The target was a bacterial DUF86 domain-containing protein.

Target sequence: MNKSVKPHLFHILEECEFLVNKSENLSYSEFIKDQTLMRAFVRSLEIIGEAAKNIDSDFRAEHPEIPWKSMAGMRDKLYT

Starting binder: MLSKREREYLELIEYLAPLIEALQSLSSREEIVQAYFLLLQAFRSGGPEVLEIFKEAPEKGASFEEYKRAFDRFRKRR

Structure prediction before any mutation:
């Protein structure tokens, strides 16, 4: 079996955990003042979208509950 | 085949990815990131119920102000 799906899932998970952990104890006003953290959030969303775009289409079809196309489209919105 | 841990990872993605979908009407990088931060906080404190509020907002051509208002409503939940 092609093992390319597992690295992409791992990248998505790592970025999701980062986003969850960083948002948990931080106020909105603190977040918008922290340009480094906002850039990190942008990068995390880009990584999530890129990984989703690279996941094998058969695997994506097995998990239609996950909005793979929206995730990949978000990366395109963030690139520029 | 995915391990038990990898299945748990997919479940987390299933929670968080719909938040990305709810932001499709926004085009500004900063607004998207700010709205995602607010949605993520609302989701962690209020659970999947937050998605019901934002599903209506996307249908109406949601703005960043509408996402922020929905977050403020969740903060005020009784």
């Amino acid at each position: 079996m092609n093992k390319s799906v597992k690295p992409h899932l791992f990248h998505i998970l790592e970025e999701c955990e980062f986003l969850v952990n960083k948002s948990e104890n931080l106020s909105y006003s603190e977040f918008i003042k922290d340009q480094t953290l906002m850039r990190a959030f942008v990068r995390s969303l880009e990584i999530i979208g890129e990984a989703a775009k690279n996941i094998d289409s058969d695997f994506r079809a097995e998990h239609p509950e996950i909005p793979w196309k929206s995730m990949a489209g978000m990366r395109d919105k963030l690139y520029t | 085949m995915l391990s038990k841990r990898e299945r748990e990872y997919l479940e987390l993605i299933e929670y968080l990815a719909p938040l990305i979908e709810a932001l499709q009407s926004l085009s500004s990088r900063e607004e998207i990131v700010q709205a995602y931060f607010l949605l993520l906080q609302a989701f962690r404190s209020g659970g999947p119920e937050v998605l019901e509020i934002f599903k209506e907002a996307p249908e109406k051509g949601a703005s960043f102000e509408e996402y922020k208002r929905a977050f403020d409503r969740f903060r005020k939940r009784r």

Nothing was measured: every structure and every effect on binding was predicted by a model.

## Variant 1: Q24S

Q24S shortened a binder loop residue that made a backbone hydrogen bond to target K77. The mutation seemed to enhance predicted affinity and was carried forward.

S24 rested against target K77 without that bond, while binder Q41 lost contact with target S23. The contacts did not explain the gain, though a small serine may have suited the loop.

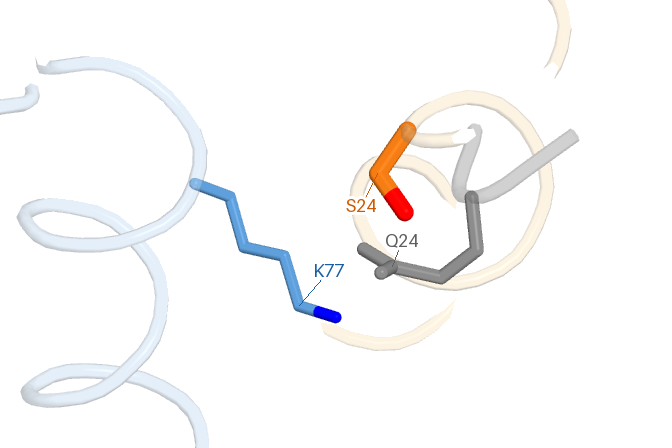
Q24S beside target K77, with the old binder laid onto the new pose, the old side chain gray, the new one orange and the target blue. In every panel, a dashed line is a polar contact in that particular model; the description keeps to bonds found in a majority of the models.

## Variant 2: V33F+F37W

Both mutations enlarged side chains on binder helix 2. V33 had touched target F31, F41 and V42, while F37 lay among target S23, L26, S27, Y28, F31 and F41. Predicted binding worsened sharply against the best design so far, and the variant was dropped.

The binder could no longer be placed reliably. One or both larger rings probably overfilled this hydrophobic patch.

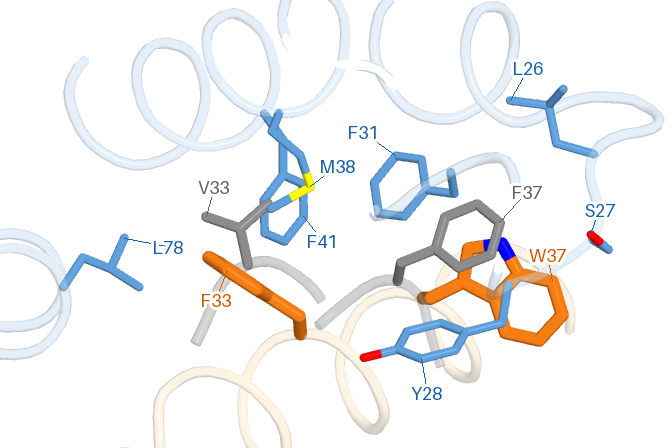
V33F+F37W near target Y28, F31, M38 and F41.

## Variant 3: P18Y

P18Y replaced a proline in binder helix 1 that had no consistent target contact. The outcome for computed binding was essentially no change, so proline stayed.

The tyrosine found no stable partner either, which probably explained its lack of effect.

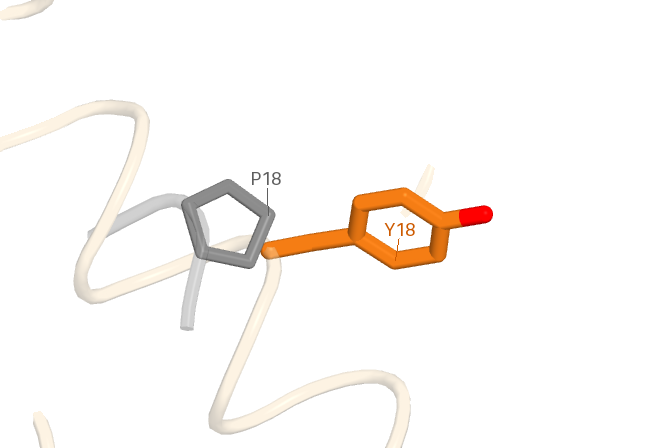
P18Y, with no target residue close enough to draw.

## Variant 4: V33R+Q41H

Binder V33 faced target F31, F41 and V42, and binder Q41 hydrogen-bonded to the backbone of target L26. Between the best design so far and V33R+Q41H, the former was predicted to bind far better and was retained.

The variant had no dependable binding pose. Burying arginine's charge among nonpolar side chains was a likely cost, although the histidine may also have contributed.

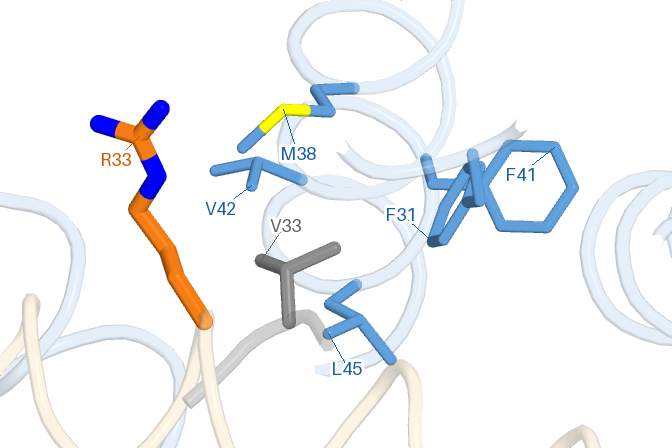
V33R among target F31, M38, F41, V42 and L45.

## Variant 5: Y9K+E14K+Y36F

In the binder, Y9 lay against target L13, C16 and E17, E14 grazed target E65 and I66, and Y36 met target L19, F41 and L45. As a result of Y9K+E14K+Y36F, predicted affinity increased, and all three mutations were kept.

K9 touched only target L13, K14 formed a salt bridge with target E65, and F36 kept the tyrosine's neighbors. Replacing charge repulsion with attraction could have helped, as could removing a hydroxyl from nonpolar surroundings, but this variant did not separate the effects.

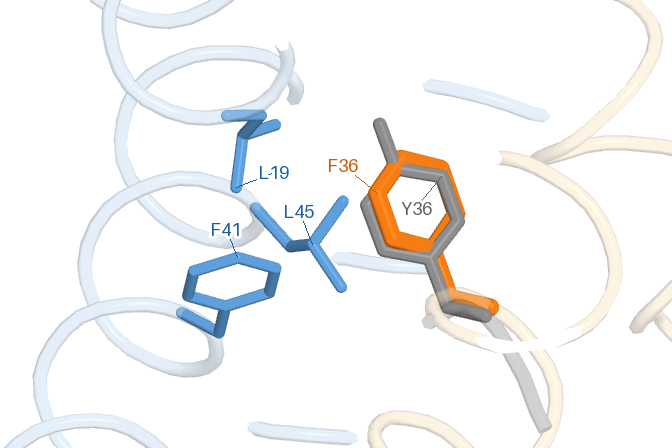
Y36F beside target L19, F41 and L45.

## Variant 6: L12F

L12F changed a leucine on binder helix 1 that contacted target L13, C16 and E17. It seemed to diminish predicted affinity greatly and was rejected.

F12 reached only target C16. Binder K9 gained a salt bridge to target E17, but binder I13, L16 and I20 all lost some hydrophobic packing. The rigid ring may have kept the helix from seating closely.

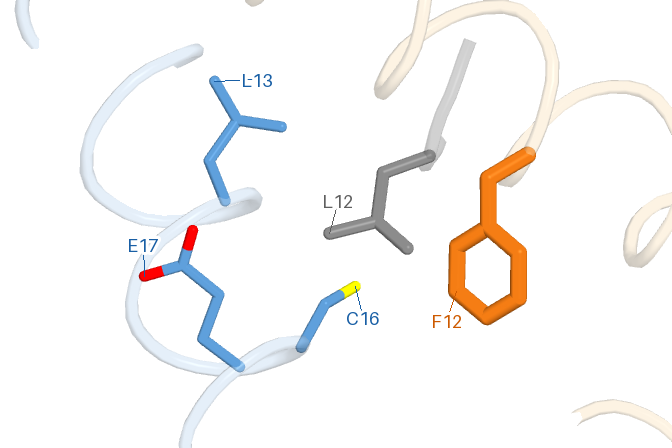
L12F beside target L13, C16 and E17.

## Variant 7: K9Q+I13V+L38F

Before these mutations, binder K9 touched target L13, binder I13 nestled among target L9, I12, L13 and I66, and binder L38 met target Y28. Modelled binding worsened substantially, and none was kept.

Q9 added a hydrogen bond to target E17 and F38 still met target Y28, but V13 no longer reached target L9 or L13. Shortening the isoleucine plausibly left a gap, though its effect was not isolated.

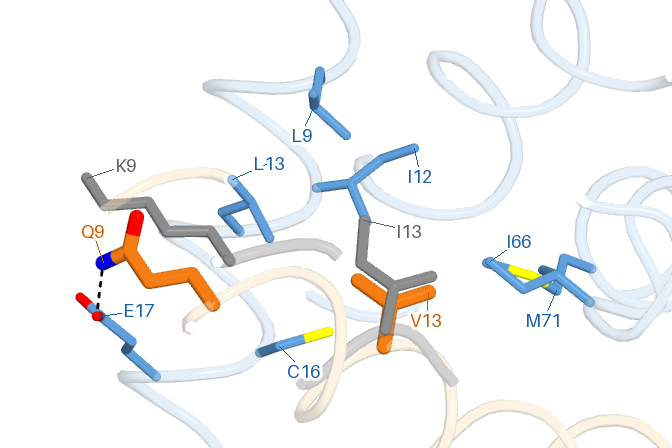
K9Q+I13V near target L9, I12, L13, E17 and I66.

## Variant 8: F37L+F64S

F37L+F64S removed two binder rings: F37, seated among target residues including Y28, F31 and F41, and F64 on helix 4, which only brushed target Y28. The outcome was a steep decline in predicted binding, so both phenylalanines stayed.

No trustworthy pose emerged. Leucine may have underfilled the pocket, while serine may have weakened the binder's own fold.

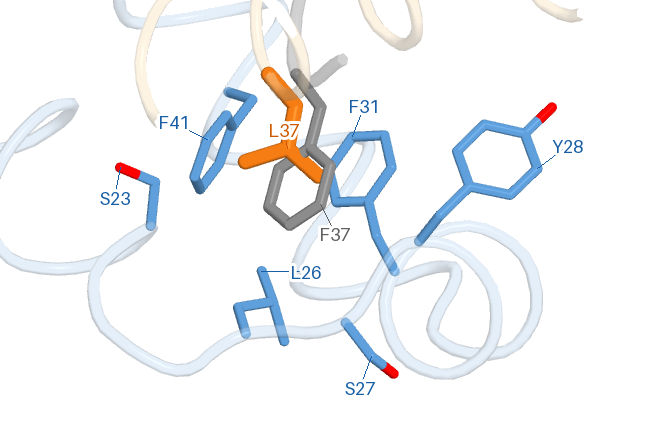
F37L among target S23, L26, Y28, F31 and F41.

## Variant 9: F36Y

F36Y restored the binder's original tyrosine where phenylalanine contacted target L19, F41 and L45. Of the two, the best design so far was the better predicted binder, and F36 remained.

Y36 kept those neighbors and added a hydrogen bond to target S44, while contacts shifted around binder E21, L40 and R44. This reversal isolated a preference for phenylalanine. A hydroxyl gives up water when buried, and the new bond probably did not repay that cost.

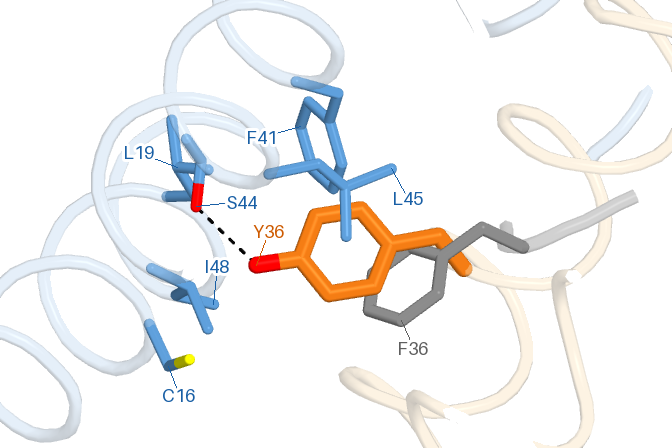
F36Y beside target L19, F41, S44 and L45.

## Variant 10: P18Y+Q34M

Binder P18 now skimmed target P67, while binder Q34 hydrogen-bonded to target Y28 and lay against target Y28, I32 and M38. With P18Y+Q34M, computed affinity increased, and both were carried forward.

Y18 contacted target P67 and hydrogen-bonded to the backbone of target E65. M34 lost the glutamine's bond but kept its largely nonpolar neighbors, which plausibly suited methionine. P18Y had been neutral in an earlier background, but it made new contacts here, so either mutation could have contributed.

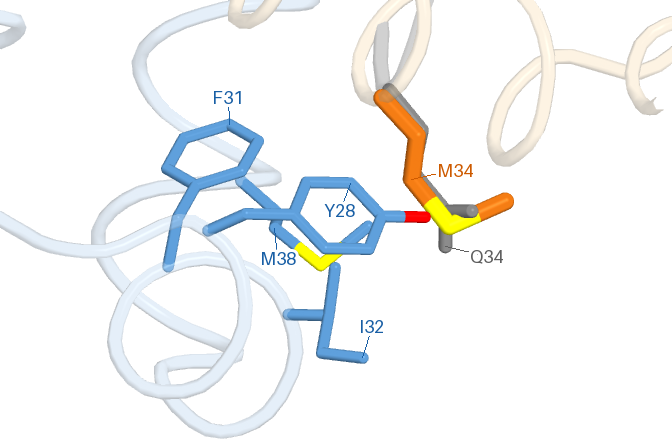
Q34M beside target Y28, F31, I32 and M38.

## Variant 11: L16N+L40F+R44K

These binder positions surrounded target V20. L16 also touched target C16, L40 met target L19 and S23, and R44 formed a salt bridge with target E24. L16N+L40F+R44K appeared to weaken predicted affinity severely and was discarded.

K44 preserved the bridge, but N16 lost target V20 and F40 lost target S23. A polar amide and a bulky ring were probably poor substitutes for the fitted leucines, though neither was tested alone.

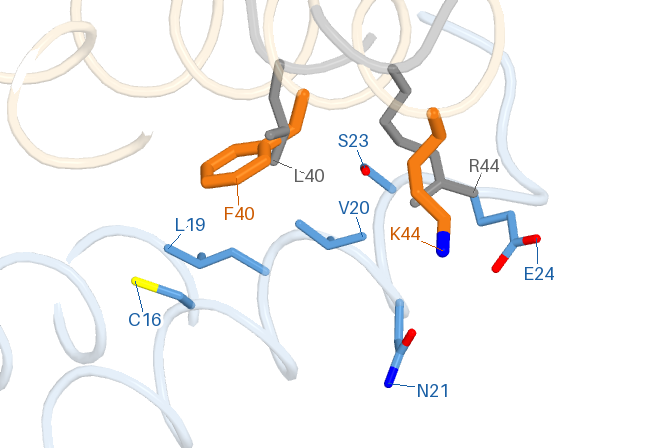
L40F+R44K near target L19, V20, S23 and E24.

## Variant 12: R44L+F71Y

Binder R44 lay against target V20 and paired with target E24, whereas binder F71, on helix 4, had no persistent target contact. Predicted binding improved with R44L+F71Y, which became the best design so far.

L44 kept target V20 and gave up the salt bridge, and Y71 stayed off the interface. Exposed salt bridges often contribute little, so a helix-favoring, nonpolar leucine may have been a good trade. An indirect benefit from Y71 was also possible.

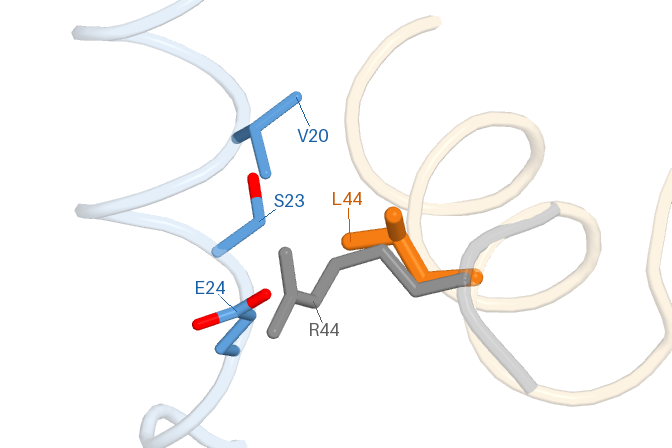
R44L beside target V20, S23 and E24.

## Variant 13: R29P+K68R

R29P+K68R changed binder R29, which touched target V42 and L78 and formed a salt bridge with target E46, and binder K68, which leaned on target Y28. The predicted outcome was little change in binding, and neither was adopted.

P29 retained only target L78, and R68 still met target Y28. The bridge appeared dispensable, and proline may have been tolerated because it sat near the start of helix 2.

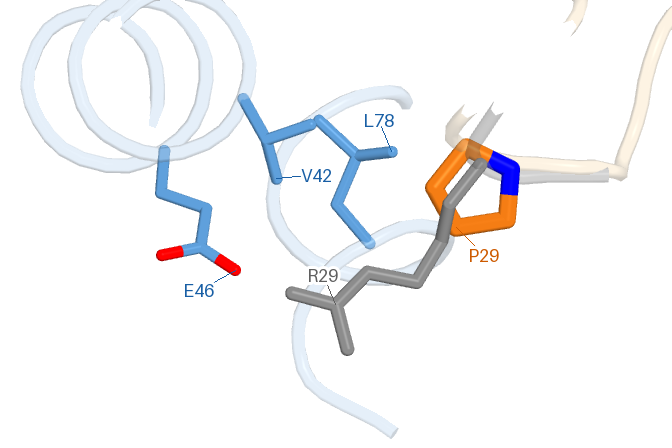
R29P beside target V42, E46 and L78.

## Variant 14: A17G+L39S

Binder A17 sat against target P67 and M71, while binder L39 had no regular target partner. Compared with A17G+L39S, the best design so far was expected to bind better and was kept.

G17 made only faint contact with the same residues, and S39 remained off the interface. Glycine may have cost both packing and helix stability, and serine may have loosened the binder's core.

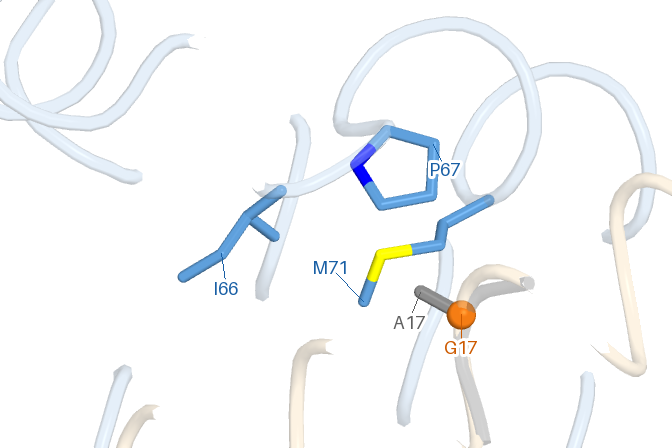
A17G near target I66, P67 and M71.

## Variant 15: K68R

K68R alone replaced the lysine on binder helix 4 that touched target Y28. Predicted affinity roughly held, and lysine stayed.

Arginine made the same contact, suggesting that either long, positive side chain could serve.

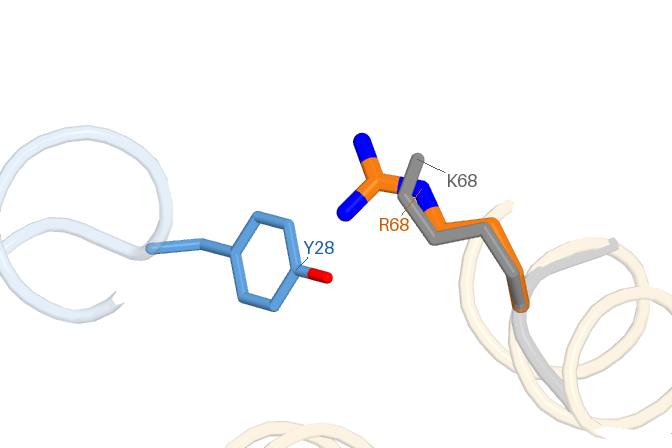
K68R beside target Y28.

## Variant 16: A17I+L26D+F37M

Binder A17 touched target P67 and M71, binder L26 made a backbone hydrogen bond to target K77, and binder F37 filled the pocket around target Y28, F31 and F41. A17I+L26D+F37M seemed to reduce modelled affinity greatly and was set aside.

I17 additionally reached target S70 and M74, but D26 lost its hold on the target and M37 touched only target L26 and F31. Losing the aromatic ring was a plausible cause, alongside the loop change or crowding by isoleucine.

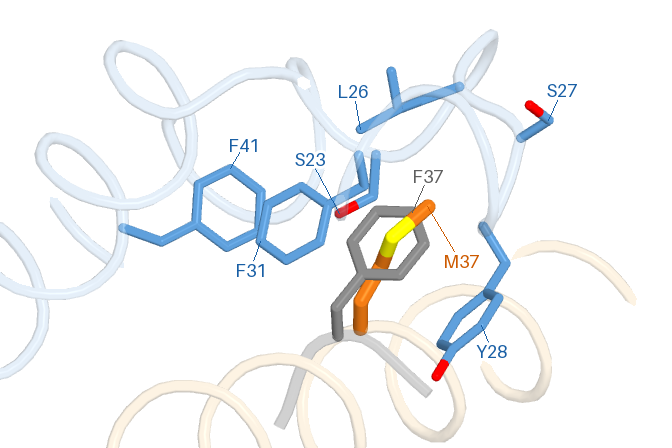
F37M among target S23, L26, Y28, F31 and F41.

## Variant 17: E21K

E21K reversed the charge of a binder helix 1 residue that touched target P67 and hydrogen-bonded to target S70. Predicted binding stayed about steady, and glutamate was retained.

K21 touched target S70 without the hydrogen bond, suggesting that neither the bond nor the negative charge mattered much.

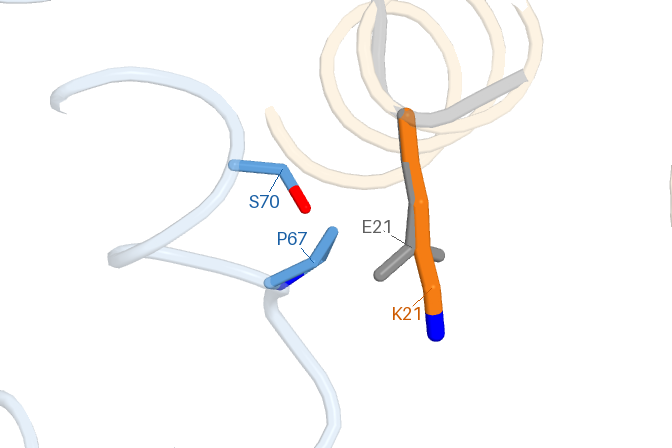
E21K beside target P67 and S70.

## What the predictions favored

The best design overall was variant 12, carrying Y9K+E14K+P18Y+Q24S+Q34M+Y36F+R44L+F71Y. It had a confidently modelled interface and was predicted to bind far better than the start.

Final binder: MLSKREREKLELIKYLAYLIEALSSLSSREEIVMAFFLLLQAFLSGGPEVLEIFKEAPEKGASFEEYKRAYDRFRKRR

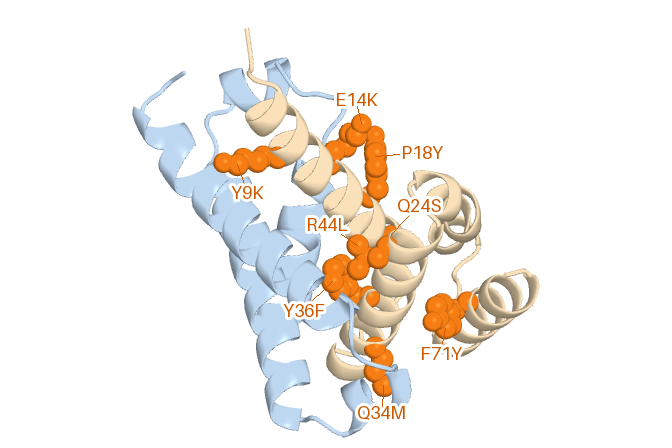
The final complex, with the target pale blue, the binder pale orange and side chains that differ from the start as orange spheres.

The predictions favored a closely fitted hydrophobic face on binder helices 1 and 2. On helix 2, that meant a small V33 and an aromatic F37 against target F31 and F41, and phenylalanine over tyrosine at binder position 36. Binder M34 covered target Y28, I32 and M38, while binder L40 and L44 met target V20. On helix 1, the aliphatic L12, I13 and L16 lined the target helix running from L9 to V20, and binder A17 and I20 met target M71.

Around that face, the favored binder had a positive K14 near target E65, Y18 against target P67 and a small S24 by target K77. Binder positions 21, 29 and 68 tolerated the substitutions tried.

Most of these preferences were inferred from grouped mutations. With that caution, the predictions argued against extra bulk at binder positions 12, 33, 37 and 40, smaller side chains at 13, 17 and 37, and charged or polar groups at 16, 33 and 36.